The target is guanylate kinase from Poribacteria bacterium.

Target sequence: MLLVVSGPSGAGKTEAVRELCARRTIRRSVSATTRRPRAGEQDGVDYHFLESDEFMRRVDAGEFAEWANYRSHCYGTLRSTVDRAGEQGGDIVLEIDVQGGAQVRARYPEALLVFILPPDMPTLRRRLEFRDTETADVRERRLQAAASEIQRGSMYDYAIVNHEGKLSDTVDMIEAVIEADRRRLSTRRAISLSGHHAGYIPSDTQEHTG

Starting antibody Fv, numbered sequentially along each chain: VH: EVQLEQSGAELMKPGASVKISCKATGYKLKYYFIEWIKQRPGHSLEWIGEIFQAKDKEYYNEKVKGKVTFTADASSNTAYMQLSSLTSEDSAVYYCARGDQTPDYWGQGTTLTVSS VL: DIELTQSPATLSVTPGDSVSLSCRASQSVDEELHWYQQKSHESPRLLIKYAHTLESGIPSRFSGSGSGTDFTLSINSVETEDFGVYFCQQTGDDTDTFGGGTKLDIK

The two are predicted to dock like this:
Amino acid sequence: MLLVVSGPSGAGKTEAVRELCARRTIRRSVSATTRRPRAGEQDGVDYHFLESDEFMRRVDAGEFAEWANYRSHCYGTLRSTVDRAGEQGGDIVLEIDVQGGAQVRARYPEALLVFILPPDMPTLRRRLEFRDTETADVRERRLQAAASEIQRGSMYDYAIVNHEGKLSDTVDMIEAVIEADRRRLSTRRAISLSGHHAGYIPSDTQEHTG
Amino acid sequence: EVQLEQSGAELMKPGASVKISCKATGYKLKYYFIEWIKQRPGHSLEWIGEIFQAKDKEYYNEKVKGKVTFTADASSNTAYMQLSSLTSEDSAVYYCARGDQTPDYWGQGTTLTVSS
Amino acid sequence: DIELTQSPATLSVTPGDSVSLSCRASQSVDEELHWYQQKSHESPRLLIKYAHTLESGIPSRFSGSGSGTDFTLSINSVETEDFGVYFCQQTGDDTDTFGGGTKLDIK
Repeated sequence: MLLVVSGPSGAGKTEAVRELCARRTIRRSVSATTRRPRAGEQDGVDYHFLESDEFMRRVDAGEFAEWANYRSHCYGTLRSTVDRAGEQGGDIVLEIDVQGGAQVRARYPEALLVFILPPDMPTLRRRLEFRDTETADVRERRLQAAASEIQRGSMYDYAIVNHEGKLSDTVDMIEAVIEADRRRLSTRRAISLSGHHAGYIPSDTQEHTG
Repeated sequence: EVQLEQSGAELMKPGASVKISCKATGYKLKYYFIEWIKQRPGHSLEWIGEIFQAKDKEYYNEKVKGKVTFTADASSNTAYMQLSSLTSEDSAVYYCARGDQTPDYWGQGTTLTVSS
Repeated sequence: DIELTQSPATLSVTPGDSVSLSCRASQSVDEELHWYQQKSHESPRLLIKYAHTLESGIPSRFSGSGSGTDFTLSINSVETEDFGVYFCQQTGDDTDTFGGGTKLDIK
């Protein structure tokens, strides 16, 4: 199963994904980036750190499941990372923005897209204010960007509110959504009924697909 | 070798528009951001913005919003910056640079003079 | 916008001296601070990226230090070719900004 978790900065998505991975056997994707490693970051652990021309060569070669840019940096999820997890019968979670979520939707229609919301905008503002190293002007621009991202998250399959002090409940909801989605029969796993009676195709095998 | 060659000096009247070119050689322009930077005489460097052609993404300093438009042409490996409604405040040297997290290779600069 | 304050504005030295140039950010930029040299009638040249990393082809007498809000460019044994203006730049925010510059003059 491919899980996508998105949400505005300050919504608690990183904490929710970390807790989810601690409860379950779900691989957390290691993203590729053209950003340089910060102190304490390790290649292959925190990110796959790529040079810009290598990153773009891989974009041209179709090697990314999703990619996006932020200013002079690029970020992406390699298809090999997603495909390897699926081949091993495992689950993988991508913590990415809504631009990446849209690409995964198009590329992997079976992906489960979950959006983490703050309880309200005042709570989001308070969580952003804990970053005292930023000016009020920068903080306000981040709040406006978060509001815009929330609006764009409407294309996701589910939205889950991360209430203050309720991270465990939020992760419980993510797990419930995962279990519900595995039982979903329509639209993503439509079975071709080409004259072969139940010819006994298990519900999740290649019907009309190779 | 990476090189950025800019178009020549421009002398313009207030209210006009001008388009400055920046031709890249030694690398594929679409693989990197192109940064644009302004320097007025006796002033520091000012970041104008950047364009990333691979995503059709343009980022502008809020202070120049509506004044500046970035474009790029991958077939000629050339980026462009257009300034509109010129005033004397637009008189400066304008640089393009290759953005690899930060401007690493710079063009020679294009001097723009706006006078009546 | 993140304001970068460079000091001193001008520094007069004799070739062979060692110098330190300061850049202070109005908020933390982690290590996303870069240093440029601009000689008279030339375009800027990248010297140091990410506070510490010497750009290829830059002499080893240049070095950078700092993190967060306080950064230093050091030149060990200044040479005559080093005179010019030095700028710091931050990329830790949506809008890049440059410092006002430090002019390194011959004494």

All structures and binding changes here are computational predictions, not experimental observations.

The first mutant is light-chain Thr53→Asp, in CDR-L2, where the threonine hydrogen-bonds to target Arg36. Predicted binding is essentially unchanged, so the starting design remains the template. The aspartate forms a salt bridge with Arg36, apparently an even trade for the neutral bond.

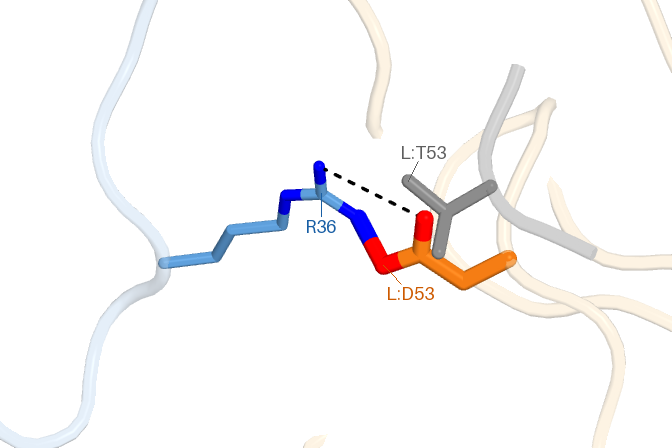
Light-chain Thr53→Asp beside target Arg36, with the old side chain gray, the new one orange and target residues blue. Here and below, any dashes link polar atoms that lie close in one sampled model; a bond that most other predictions lack is treated as absent in the text.

Heavy-chain Gln101→Asn shortens a CDR-H3 residue that hydrogen-bonds to the backbone of target Thr34 and rests against His73. Predicted binding is improved, and this mutant becomes the template. Asparagine keeps those interactions and adds a hydrogen bond to His73, probably because the shorter side chain positions its amide better.

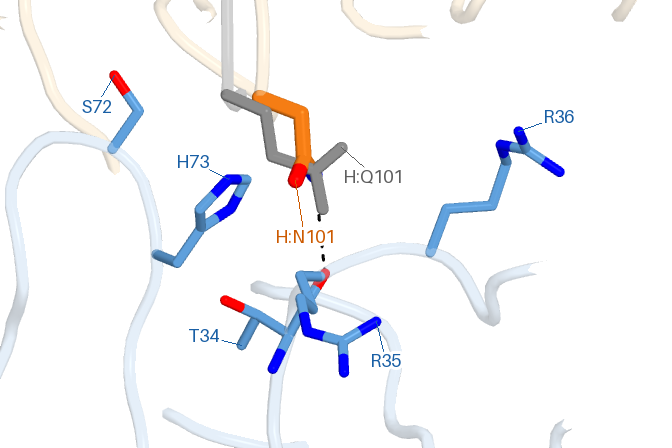
Heavy-chain Gln101→Asn with target Thr34, Arg36 and His73.

Next, heavy-chain Phe52→Val is paired with heavy-chain Asp100→Ser. The CDR-H2 phenylalanine lies against target Met56, Trp67, Asn69 and Cys74, while the CDR-H3 aspartate hydrogen-bonds to target Ser52, close to the like-charged Glu51. The pair is predicted to destabilize the complex severely. No reliable binding geometry emerges, and although lost aromatic packing is a plausible cause, the two effects cannot be separated.

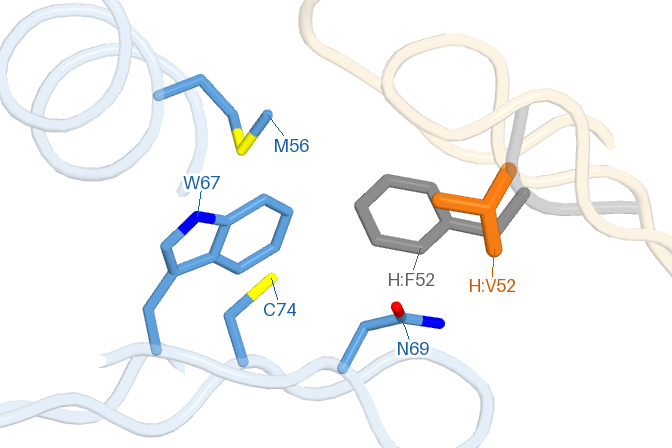
Heavy-chain Phe52→Val with target Met56, Trp67, Asn69 and Cys74.

Heavy-chain Tyr31→Leu comes with light-chain Ser28→Asp. The CDR-H1 tyrosine spans target Asp53, Met56, Arg57 and Asp60 on a helix, and hydrogen-bonds to Asp60; the CDR-L1 serine makes no persistent contact. Predicted binding is greatly reduced, and the antibody's placement becomes uncertain. Losing the ring and hydroxyl is the likelier explanation, though the added charge is not tested alone.

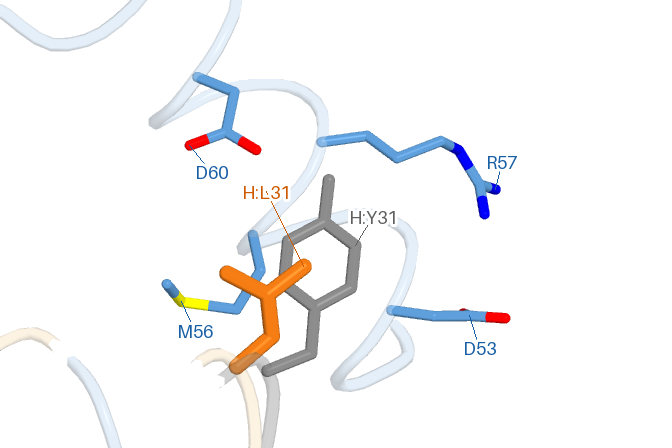
Heavy-chain Tyr31→Leu laid onto the template's pose, with target Asp53, Met56, Arg57 and Asp60.

Heavy-chain Phe52→Met, by itself, puts a flexible hydrophobic side chain in place of the ring contacting target Met56, Trp67, Asn69 and Cys74. The predicted destabilization is large. There is no dependable structure to inspect, but hydrophobicity alone seems insufficient: this patch probably needs a flat, rigid partner.

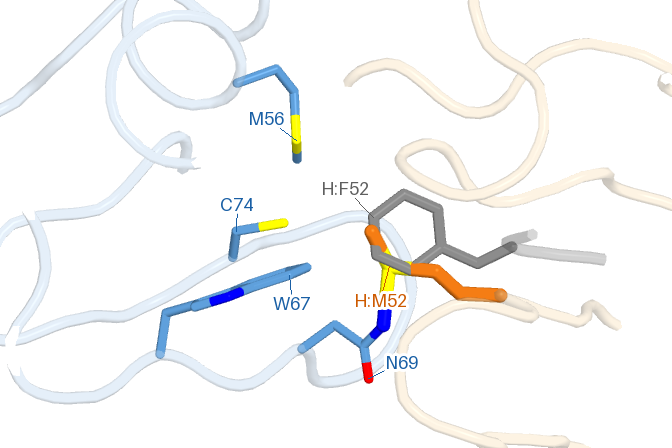
Heavy-chain Phe52→Met with target Met56, Trp67, Asn69 and Cys74.

Heavy-chain Phe52→Asp replaces the same ring with a small acid. Predicted binding is sharply reduced, again without a trustworthy pose. Aspartate presumably gives up the packing and brings a charge to a largely nonpolar surface. The phenylalanine stays.

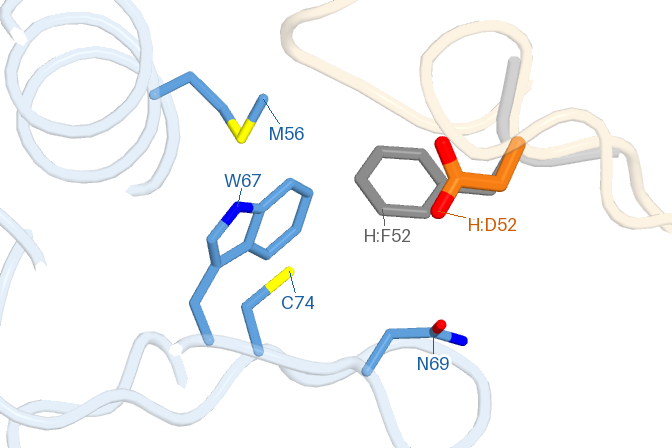
Heavy-chain Phe52→Asp laid onto the template's pose, with target Met56, Trp67, Asn69 and Cys74.

Heavy-chain Asp100→Glu lengthens the acid that hydrogen-bonds to target Ser52 near Glu51. This is predicted to destabilize the complex greatly. The binding mode is unresolved, so the reason is conjecture: an extra methylene could misalign the hydrogen bond or push the charge toward Glu51.

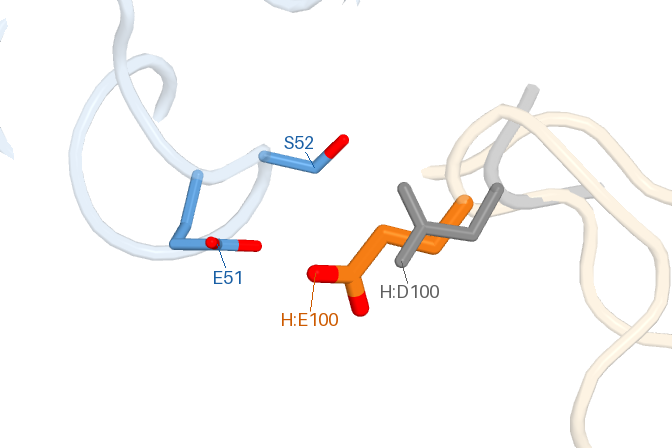
Heavy-chain Asp100→Glu with target Glu51 and Ser52.

Heavy-chain Tyr31→Arg offers a positive charge where the tyrosine covers the target helix from Asp53 to Asp60. Predicted binding is reduced. Arginine forms a salt bridge with Asp60 and still touches Met56, but no longer covers Asp53 or Arg57. Heavy-chain Tyr32 picks up target Asp53, and heavy-chain Phe33 reaches target His73, yet these gains apparently cannot replace the ring's broad fit.

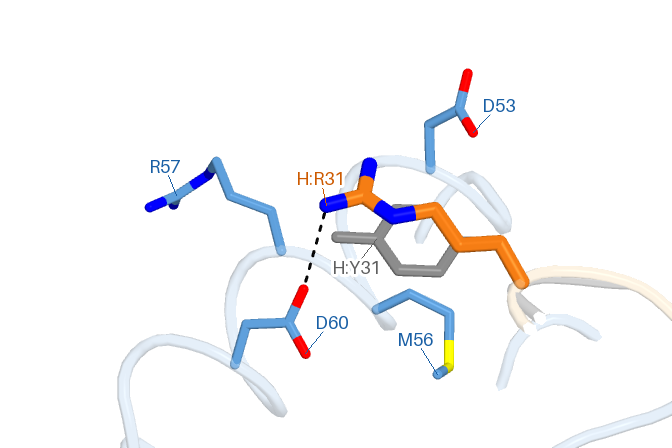
Heavy-chain Tyr31→Arg with target Asp53, Met56, Arg57 and Asp60.

In CDR-L3, light-chain Asp93→Gly strips the side chain from a residue whose backbone hydrogen-bonds to target Arg71. Predicted binding holds about level, and the aspartate is retained. Glycine only grazes Arg71, suggesting that neither the acid nor that bond contributes much.

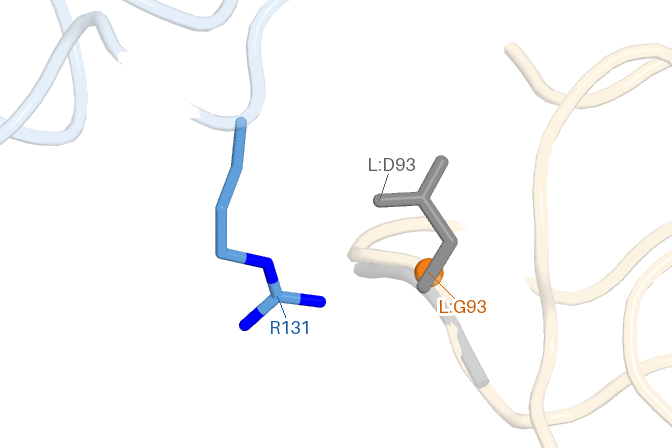
Light-chain Asp93→Gly, shown with target Arg131.

Light-chain Asp96→Gly, in the same loop, removes a salt bridge to target Arg71. There is little change in predicted binding, and the template stands. Glycine makes no lasting contact, but light-chain Asp94 now pairs with Arg71, which probably compensates.

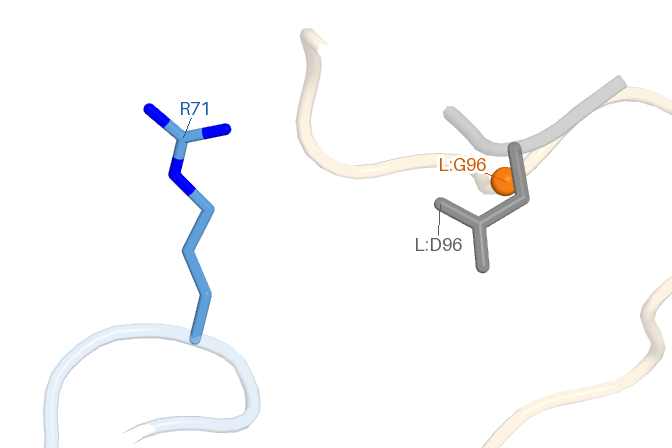
Light-chain Asp96→Gly with target Arg71.

Heavy-chain Tyr32→Gly takes away a CDR-H1 ring that leans on target Ser52. The substitution is predicted to destabilize the complex. Glycine loses that contact, and neighboring heavy-chain Tyr31 lets go of target Asp53 and Arg57, while CDR-H2 contacts rearrange. Tyr32 may therefore brace its loop as well as touch the target.

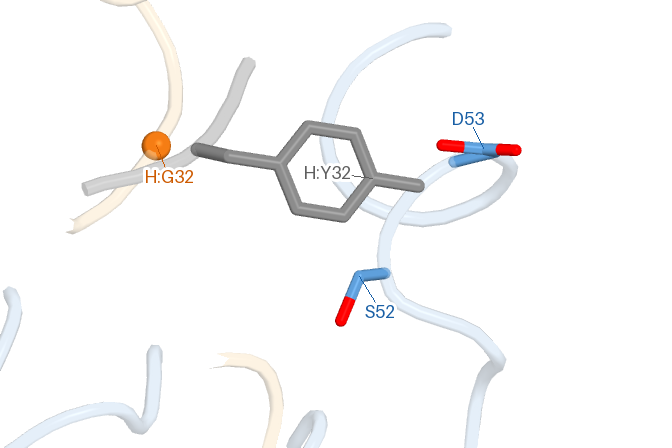
Heavy-chain Tyr32→Gly with target Ser52 and Asp53.

Heavy-chain Lys30→Tyr is combined with heavy-chain Asn101→Asp. The lysine forms a salt bridge with target Asp60, and the asparagine hydrogen-bonds to target His73 and the Thr34 backbone. Predicted binding is much reduced, with no convincing arrangement of the partners. Either substitution could be responsible, since one removes a charge pair and the other turns a hydrogen-bond donor into a second acid beside heavy-chain Asp100.

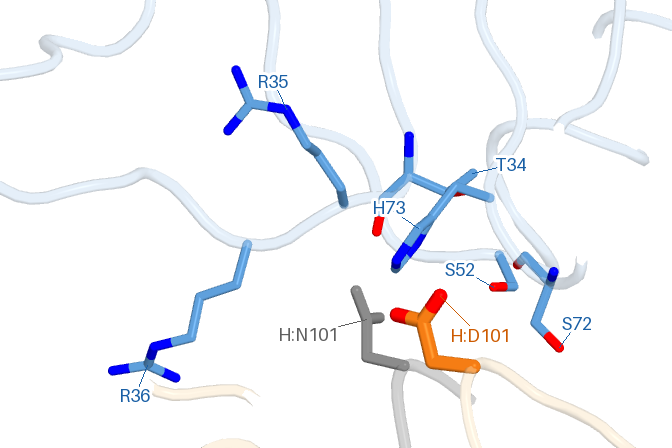
Heavy-chain Asn101→Asp with target Thr34, Arg36, Ser52 and His73.

Heavy-chain Lys57→Arg accompanies light-chain Tyr50→Phe. The CDR-H2 lysine just brushes target Asn69 and Gln99, and the CDR-L2 tyrosine sits against target Arg36. Predicted binding is about the same, so neither is kept. Arginine remains peripheral and phenylalanine preserves the packing, suggesting that the hydroxyl is dispensable. A new hydrogen bond from heavy-chain Asn101 to the target Arg36 backbone brings no evident net gain.

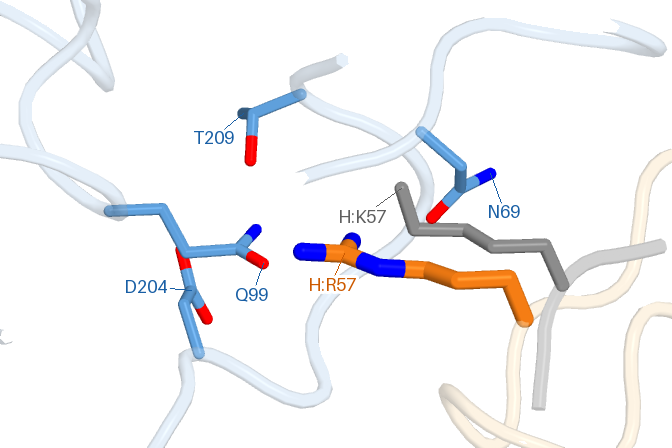
Heavy-chain Lys57→Arg with target Asn69 and Gln99.

Heavy-chain Tyr31→Ile and Tyr32→Trp together alter the rings that cover the target's Asp53–Asp60 stretch and Ser52, respectively. For this mutant, predicted binding is reduced. Tryptophan contacts both Ser52 and Asp53, but isoleucine touches only Met56 and cannot hydrogen-bond to Asp60. That shrinking footprint echoes the arginine mutant, although tryptophan's own effect remains unknown.

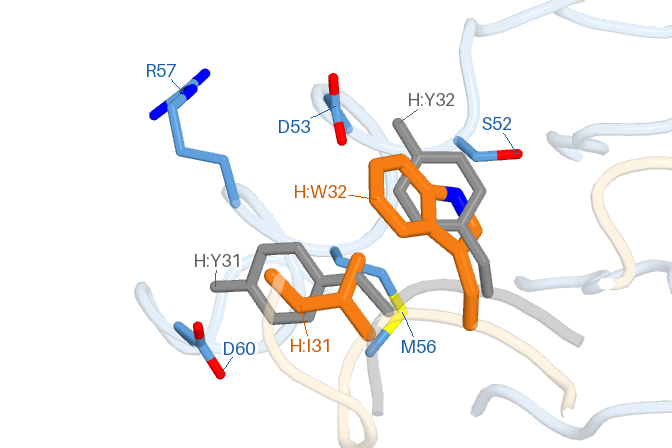
Heavy-chain Tyr31→Ile and Tyr32→Trp with target Ser52, Asp53, Met56, Arg57 and Asp60.

Heavy-chain Lys57→Ser is paired with light-chain Asp96→Tyr, replacing the lysine that skims target Asn69 and Gln99 and the aspartate that pairs with target Arg71. Together they are predicted to stabilize the complex, and both enter the template. The serine hydrogen-bonds to target Asn69, as heavy-chain Tyr59 ceases to, and the new tyrosine hydrogen-bonds to target Ser72. Arg71 loses heavy-chain Trp47 and Glu50 but gains a salt bridge with light-chain Asp94. The new hydrogen bonds may explain the gain, but neither substitution can be credited alone.

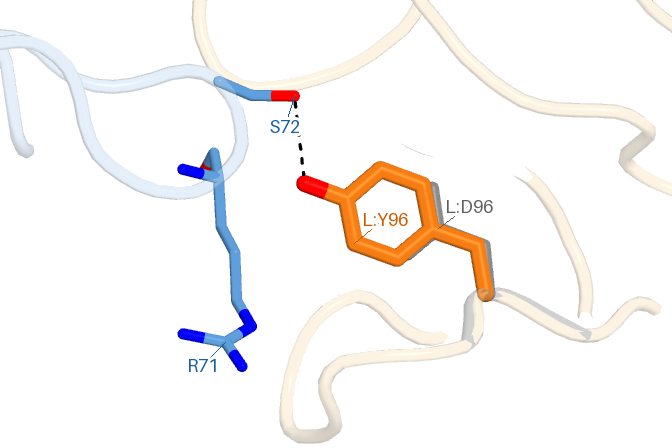
Light-chain Asp96→Tyr with target Arg71 and Ser72, the old antibody laid onto the new pose.

The best design thus carries heavy-chain Gln101→Asn and Lys57→Ser with light-chain Asp96→Tyr. Its predicted binding is greatly improved over the start, though the modelled interface is only moderately certain.

Final sequence: VH: EVQLEQSGAELMKPGASVKISCKATGYKLKYYFIEWIKQRPGHSLEWIGEIFQAKDSEYYNEKVKGKVTFTADASSNTAYMQLSSLTSEDSAVYYCARGDNTPDYWGQGTTLTVSS VL: DIELTQSPATLSVTPGDSVSLSCRASQSVDEELHWYQQKSHESPRLLIKYAHTLESGIPSRFSGSGSGTDFTLSINSVETEDFGVYFCQQTGDDTYTFGGGTKLDIK

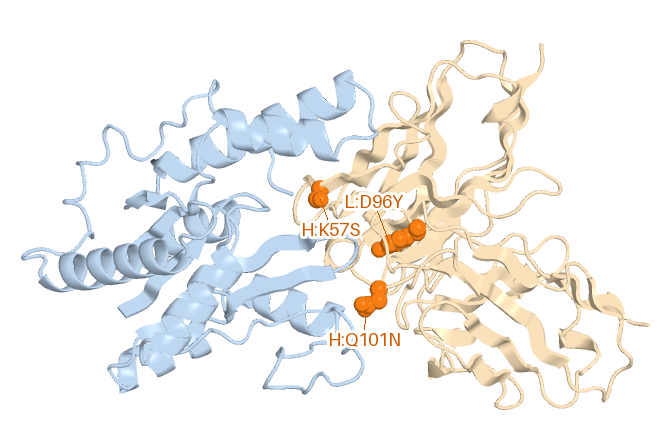
The whole final complex, with the target pale blue, the antibody pale orange and side chains that differ from the start as orange spheres.

For this target, the predictions favor an aromatic core: heavy-chain Phe52 against the target's Met56/Trp67 patch, with heavy-chain Tyr31 and Tyr32 along the helix from target Ser52 to Asp60. In CDR-H3 they favor short polar side chains, Asp100 for target Ser52 and Asn101 for target Thr34 and His73. Heavy-chain Ser57 and light-chain Tyr96 are favored as a pair, hydrogen-bonding to target Asn69 and Ser72. Target Arg71 keeps an acidic partner, but light-chain Asp94 appears to suffice, and an added salt bridge to target Arg36 offers no clear benefit. The predictions argue against nonaromatic replacements at heavy-chain 31 and 52, glycine at 32, a longer acid at 100, and combining Lys30→Tyr with Asn101→Asp.